A phenylalanine wedged in sequence between two aspartates marks this site on bis(5'-nucleosyl)-tetraphosphatase [asymmetrical], the target of a helical minibinder of 94 residues. All structures and binding effects described here are model predictions, and experiments might show something different.

Target sequence: MDKSCGVVLFNSGKVLLLRHSSISSRGGGHWDFPKGHIDDGETEIQTALRELVEETGIEQVKVVDGFRDTIIYTFSGGQEQIGKEVVFFLATTKESKVTLSHEHIDYSWLDFDSAFSRLTYDNARQVLRNAIEFYVNV

Starting binder sequence: GDEERIRRYKVRLRELVPFFARLLQRIRNLDRPSREEQELLRANREKMREAFRVFFYLLMNGVEISEEAKRVMRRVLEAMIALVDAEEEEARRR

Computed backbone of the complex, before any changes:
């Protein structure tokens, strides 16, 4: 099982999406939340926050307790199907400056409806829905 | 946070919550709004965006928000999702 961890990150009601350079996505790359592979010895939240820093430079975040959402799907890794798990946490930041890694070609802070439309994958859209629903009930 | 912005946003939220409470009463089924209801929501899209920005800013700054306001914002969320879904469905048919 391939595993990644990421963050649904809000700043003043806007959510951060990154554009990956993958050619398999429409518009020259897919839009998703910051996320990346878990390293040996890391907890899920350690992974999510490390990847956020590596991909965006954003270090100062406040994790929203109690939110943890998971997507599970399969993808082709050459000639075989590989199971994938992505765990998402919810966080807020007052930082707005993004310094992208070379794996990403764009970023945007988006209002909910724009982010919902911009996300490439339906399972990520469901994560956004769950995160906002959770956040409005805290 | 900015004490002045918090004051302005509290005032604004007190305006937006009753506005949306009344607006959403005009929508029979939030999960599947009619064409006319979609136009009503679309006409208020920017106000829905503002409501979320105001709401989240206040939450991030530790402001106590009433259960009524939270309930209305959940319904605004449902309405915005329904509008986006409808717009994407229409775009696929084209």
């Amino acid at each position: 099982m391939d595993k990644s961890c990421g963050v649904v990150l809000f700043n003043s009601g806007k959510v951060l999406l990154l554009r990956h350079s993958s050619i398999s996505s429409r518009g020259g790359g897919h839009w998703d939340f910051p996320k990346g592979h878990i390293d040996d010895g890391e907890t899920e939240i350690q992974t999510a926050l490390r990847e956020l820093v590596e991909e965006t430079g954003i270090e100062q975040v406040k994790v929203v307790d109690g939110f943890r959402d998971t997507i599970i799907y399969t993808f082709s890794g050459g000639q075989e199907q590989i199971g994938k798990e992505v765990v998402f946490f919810l966080a807020t930041t007052k930082e707005s400056k993004v310094t992208l890694s070379h794996e990403h070609i764009d970023y945007s802070w988006l209002d909910f409806d724009s982010a919902f439309s911009r996300l490439t994958y339906d399972n990520a859209r469901q994560v956004l829905r769950n995160a906002i629903e959770f956040y409005v009930n805290v | 946070g900015d004490e002045e912005r918090i004051r302005r946003y509290k005032v604004r939220l007190r305006e937006l919550v009753p506005f949306f409470a009344r607006l959403l009463q005009r929508i029979r089924n939030l999960d599947r709004p009619s064409r006319e209801e979609q136009e009503l929501l679309r006409a208020n899209r920017e106000k829905m965006r503002e409501a979320f920005r105001v709401f989240f800013y206040l939450l991030m700054n530790g402001v106590e928000i009433s259960e009524e306001a939270k309930r209305v914002m959940r319904r605004v969320l449902e309405a915005m999702i329904a509008l986006v879904d409808a717009e994407e469905e229409e775009a696929r048919r084209r």

Each mutant carries one new substitution and is compared with the template, meaning the best design up to that point.

When F55M is introduced into the binder's second helix, the predicted complex is much tighter. The starting design has no reliable placement on the target, whereas the mutant settles with Met55 against target Val136. A flexible methionine may fit where a rigid ring does not, though there are no earlier contacts to compare. F55M enters the template.

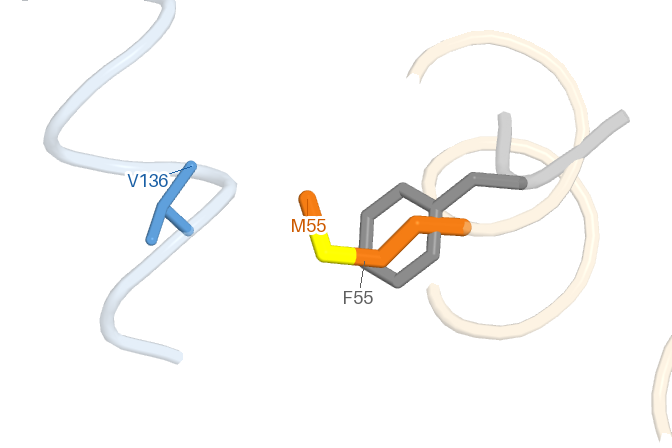
F55M beside target Val136, with the old side chain in gray, the new one in orange and the target in blue. Here and below, any dashes link polar atoms that lie close in one sampled model; the text counts only contacts that most of the models share.

The predicted affinity conferred by R49I, in helix 2, trails far behind the template's. Arg49 forms salt bridges with target Asp111 and Asp113 and a hydrogen bond with Ser114. Isoleucine can do neither, and the binder moves, leaving Ile49 against target Val136 and Asn137. This suggests that the arginine fixes the binder's orientation, and it stays.

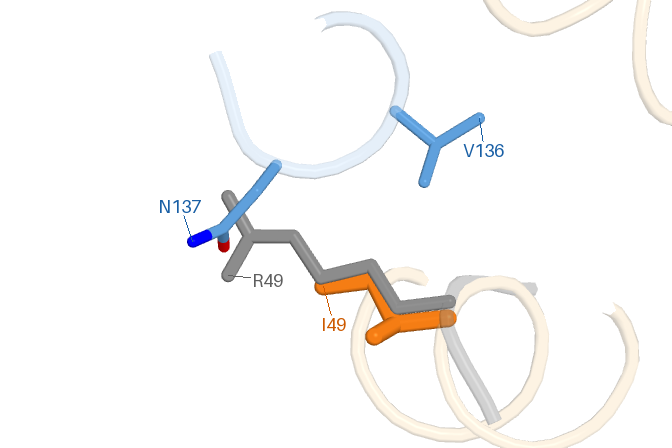
R49I with target Val136 and Asn137, the old binder overlaid on the new pose.

Introducing R53E into helix 2 raises the predicted affinity. Arg53 lies against target Gly13 and pairs with Asp111, while Glu53 makes a backbone hydrogen bond to Ser12. Binder Asp2, Phe56 and Tyr57 gain contacts with target Lys94, Val136 and Ser12, respectively, and binder Arg74 leaves Val136. Better seating overall may outweigh the lost salt bridge. The template becomes F55M/R53E.

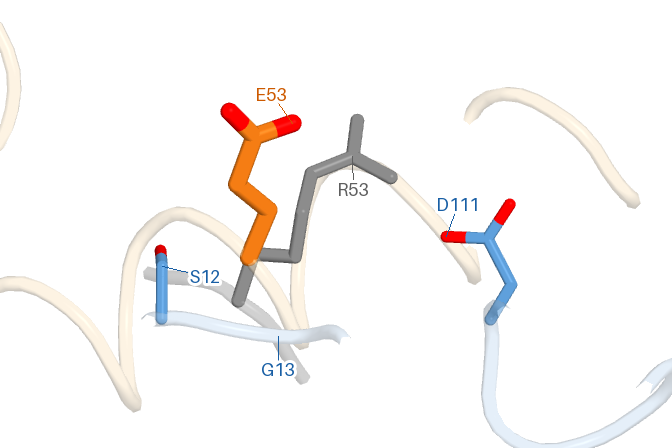
R53E with target Ser12, Gly13 and Asp111.

With Y57L in helix 2, computed affinity decreases relative to the template. Tyr57 rests on target Ser12, but the shorter leucine finds no lasting partner. Binder Glu53, Phe56 and Met60 also lose contacts, so the ring probably helps seat this stretch of helix. Tyr57 is retained.

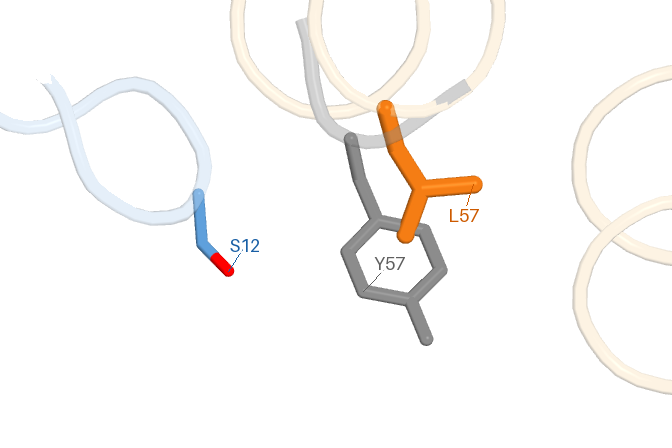
Y57L with target Ser12.

The L77I mutant, altered in helix 3, underperforms the template in predicted binding. Both side chains touch target Phe112 and Ile132, but isoleucine trades Glu133 for Val136. Binder Phe52 gains contacts while Glu53, Met55 and Phe56 lose some, suggesting that branching nearer the backbone shifts how the neighboring helix sits. Leu77 stays.

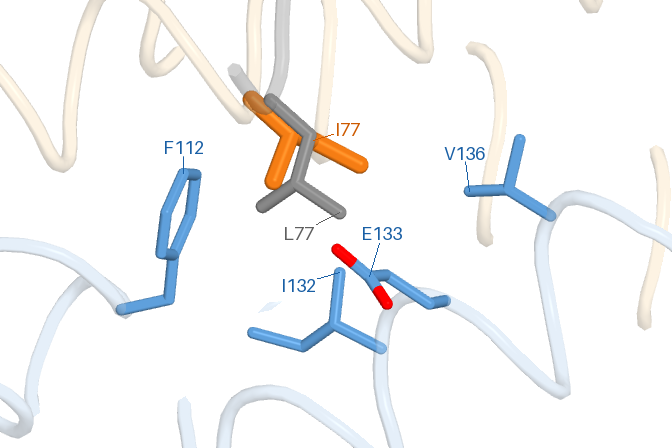
L77I with target Phe112, Ile132, Glu133 and Val136.

Following K70M in helix 3, modelled affinity falls below the template's. Lys70 lies along target Asn137 and donates a hydrogen bond to the backbone of Val138. Methionine touches Val136 but has no side-chain donor, a likely cost at this end of the target chain. The links from binder Glu53 to target Ser12 and binder Glu88 to target Arg125 also disappear. The substitution is dropped.

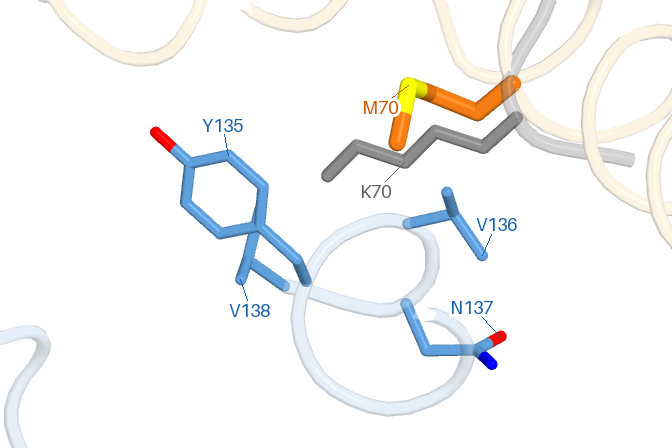
K70M with target Tyr135, Val136, Asn137 and Val138.

When R45D is introduced into helix 2, the predicted complex is much weaker. Arg45 forms a salt bridge with target Asp113, which an aspartate would be expected to repel. The binder adopts another pose, in which Asp45 only grazes target Val136. The template keeps Arg45.

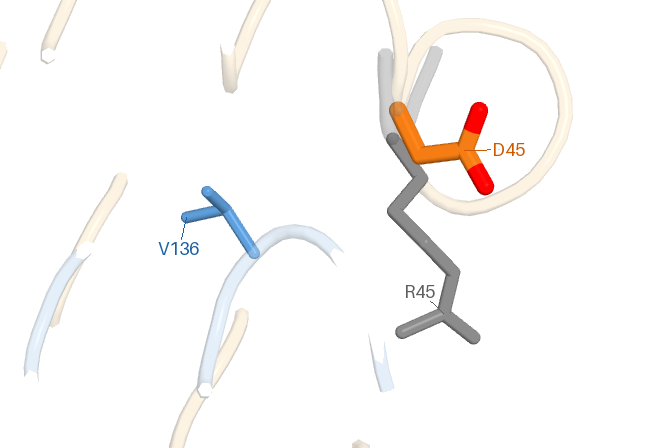
R45D with target Val136, the old binder overlaid on the new pose.

The computed affinity conferred by L77F trails that of the template. The ring keeps leucine's partners, target Phe112, Ile132 and Glu133, and also reaches Arg129. However, binder Ile81 loses its contact with Arg129, and binder Met60 comes away from target Lys94. The added bulk appears to displace other packing, and leucine is kept.

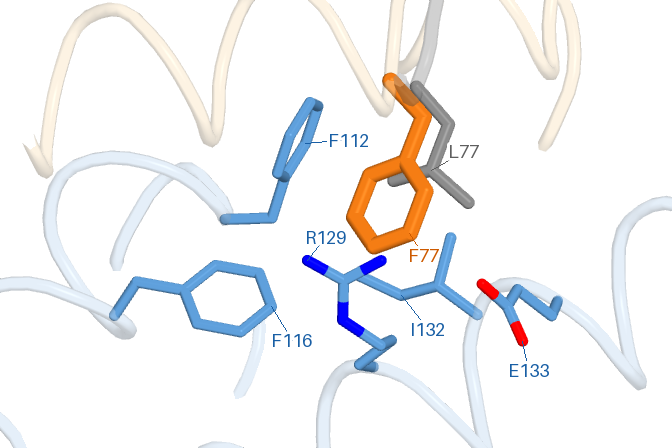
L77F with target Phe112, Phe116, Arg129, Ile132 and Glu133.

Introducing V84K into helix 3 sharply lowers the predicted affinity. Val84 sits against target Asp113 and Phe116. Although a lysine might seem a natural partner for that aspartate, the binder repositions and Lys84 lands by target Tyr135 and Val138. The original spot probably suits a compact nonpolar group, and Val84 remains.

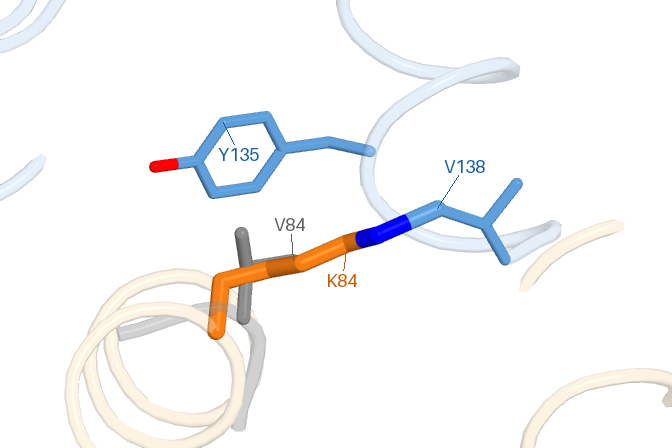
V84K with target Tyr135 and Val138, the old binder overlaid on the new pose.

With A43G in helix 2, predicted affinity roughly matches the template's. Neither residue makes a persistent contact with the target, and glycine's usual cost to a helix is not evident here. The substitution is not carried forward.

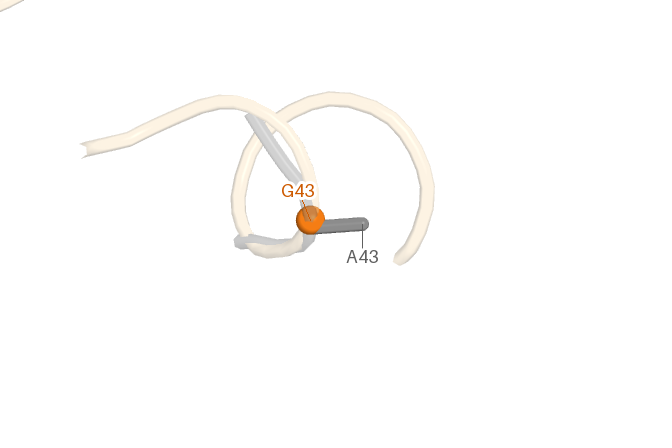
A43G, with no target residue near enough to be drawn.

The M60L mutant, changed in helix 2, is predicted to bind less well than the template. Met60 spans target Thr92 and Lys94, while leucine reaches only Thr92. Binder Glu53 and Tyr57 also lose their hold on target Ser12, as does binder Phe56 on target Ile132. Methionine's longer, unbranched chain seems the better fit and is retained.

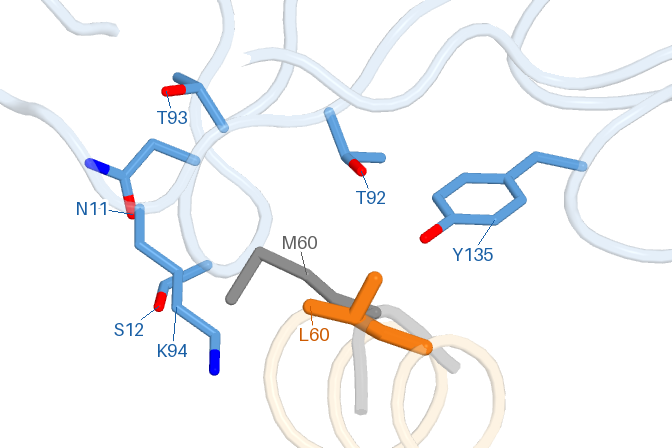
M60L with target Asn11, Ser12, Thr92, Thr93, Lys94 and Tyr135.

Following R49K, modelled affinity drops far below the template's. Lysine preserves the salt bridges to target Asp111 and Asp113 but lacks the hydrogen bond to Ser114, and binder Phe56 loses contact with target Ile132. Positive charge alone thus appears insufficient. Arginine's broad guanidinium group may be what engages the whole patch, though the contact changes look modest for so large a loss. Arg49 stays.

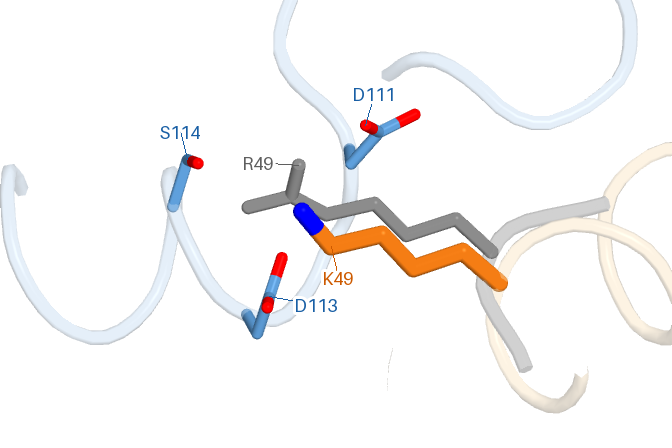
R49K with target Asp111, Asp113 and Ser114.

When D2W is introduced into helix 1, the predicted complex is about as tight as before. Asp2 forms a salt bridge with target Lys94, and tryptophan makes no stable contact in its place, so that bridge probably contributes little. The template is unchanged.

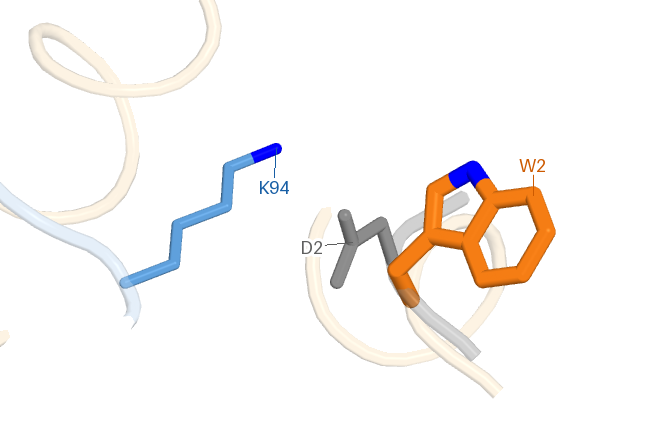
D2W with target Lys94.

The predicted affinity conferred by K70R exceeds that of the template. Arginine keeps lysine's contact with target Asn137 and its hydrogen bond to the Val138 backbone, and adds both packing and a backbone hydrogen bond at Val136. Given the result with methionine, hydrogen-bond donors are the likely advantage. Elsewhere, binder Glu53 switches its hydrogen bond from target Ser12 to Gly13, which binder Phe56 leaves, while binder Arg49 and Leu77 gain packing against target Asp113 and Phe116, respectively. K70R joins the template.

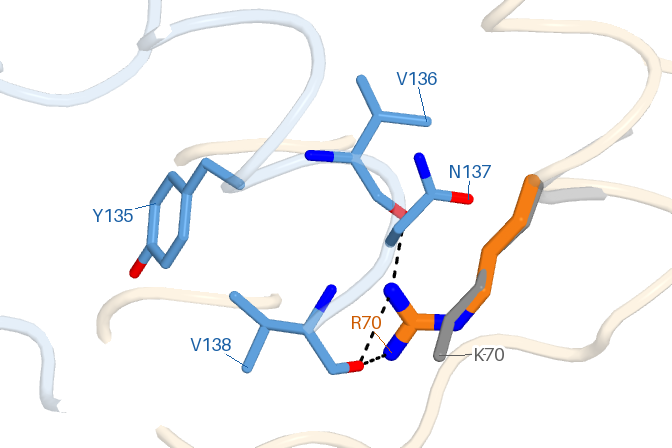
K70R with target Tyr135, Val136, Asn137 and Val138.

Introducing L77R greatly lowers the computed affinity. In this template, Leu77 touches target Phe116, Ile132 and Glu133. Arginine forms a salt bridge with Glu133, but it also lies against nonpolar Phe112 and Ile132 and close to the like-charged Arg129. Binder Glu53 and Phe56 lose contacts, although Met60, Ile81 and Val84 gain some. Repulsion and partial burial of the charge plausibly outweigh the new bridge. Leu77 is kept.

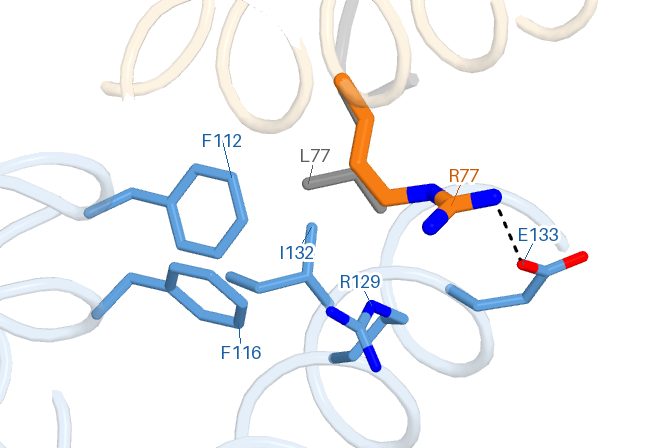
L77R with target Phe112, Phe116, Arg129, Ile132 and Glu133.

With R49Y on the binder, predicted affinity decreases relative to the template. Arginine's bonds to target Asp111, Asp113 and Ser114 are lost, and in a changed pose Tyr49 rests against Glu133, Val136 and Asn137. Like isoleucine, uncharged tyrosine seems unable to hold the acidic patch, and it is not adopted.

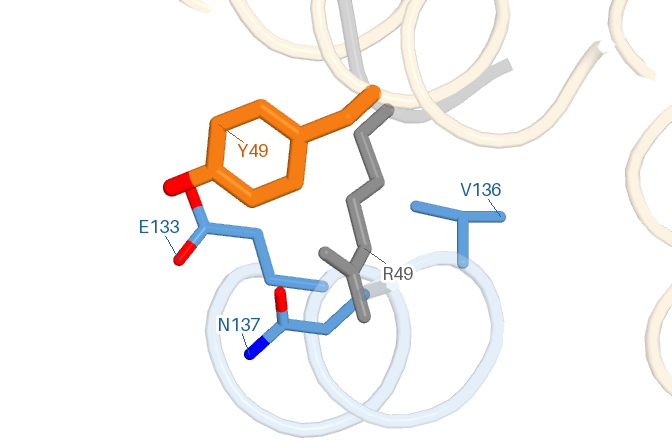
R49Y with target Glu133, Val136 and Asn137, the old binder overlaid on the new pose.

The best design overall is F55M/R53E/K70R, which is predicted to bind far better than the start and has a confidently modelled interface.

Its sequence: GDEERIRRYKVRLRELVPFFARLLQRIRNLDRPSREEQELLRANREKMREAFEVMFYLLMNGVEISEEARRVMRRVLEAMIALVDAEEEEARRR

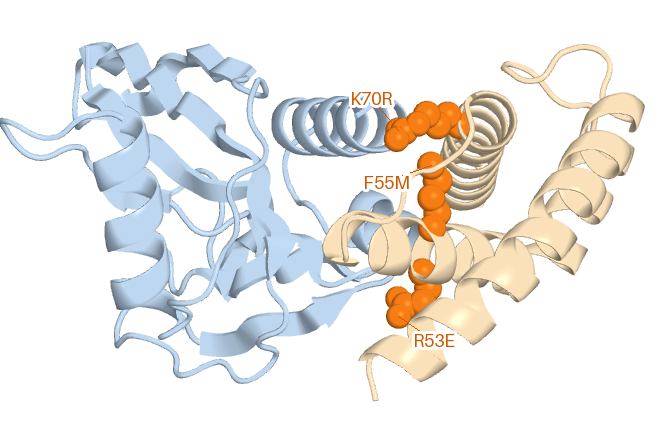
The whole final complex, with the target in pale blue, the binder in pale orange and the F55M/R53E/K70R side chains as orange spheres.

The predictions favor a binder whose second and third helices cover a nonpolar center and fasten to polar groups around it. Binder Phe56 lies among target Phe10, Phe112, Ile132, Tyr135 and Val136, and binder Phe52 and Met80 also meet Phe112, though these binder positions are untested. Among the tested packing positions, the preferences are methionine at 55 and 60, tyrosine at 57, valine at 84 and leucine at 77, where different branching, more bulk and a charge all fare worse.

Around that center, the predictions favor arginine at binder positions 45 and 49 for the target's Asp111, Asp113 and Ser114 patch, and at 70 for its C-terminal backbone. Glutamate is preferred to arginine at 53, where in the final model it bonds to the backbone of target Gly13 and pairs with Lys14. Binder positions 2 and 43 tolerate the substitutions tried. The main things to avoid are replacing Arg49, even with lysine, reversing the charge at 45, and putting long, positively charged side chains at 77 or 84.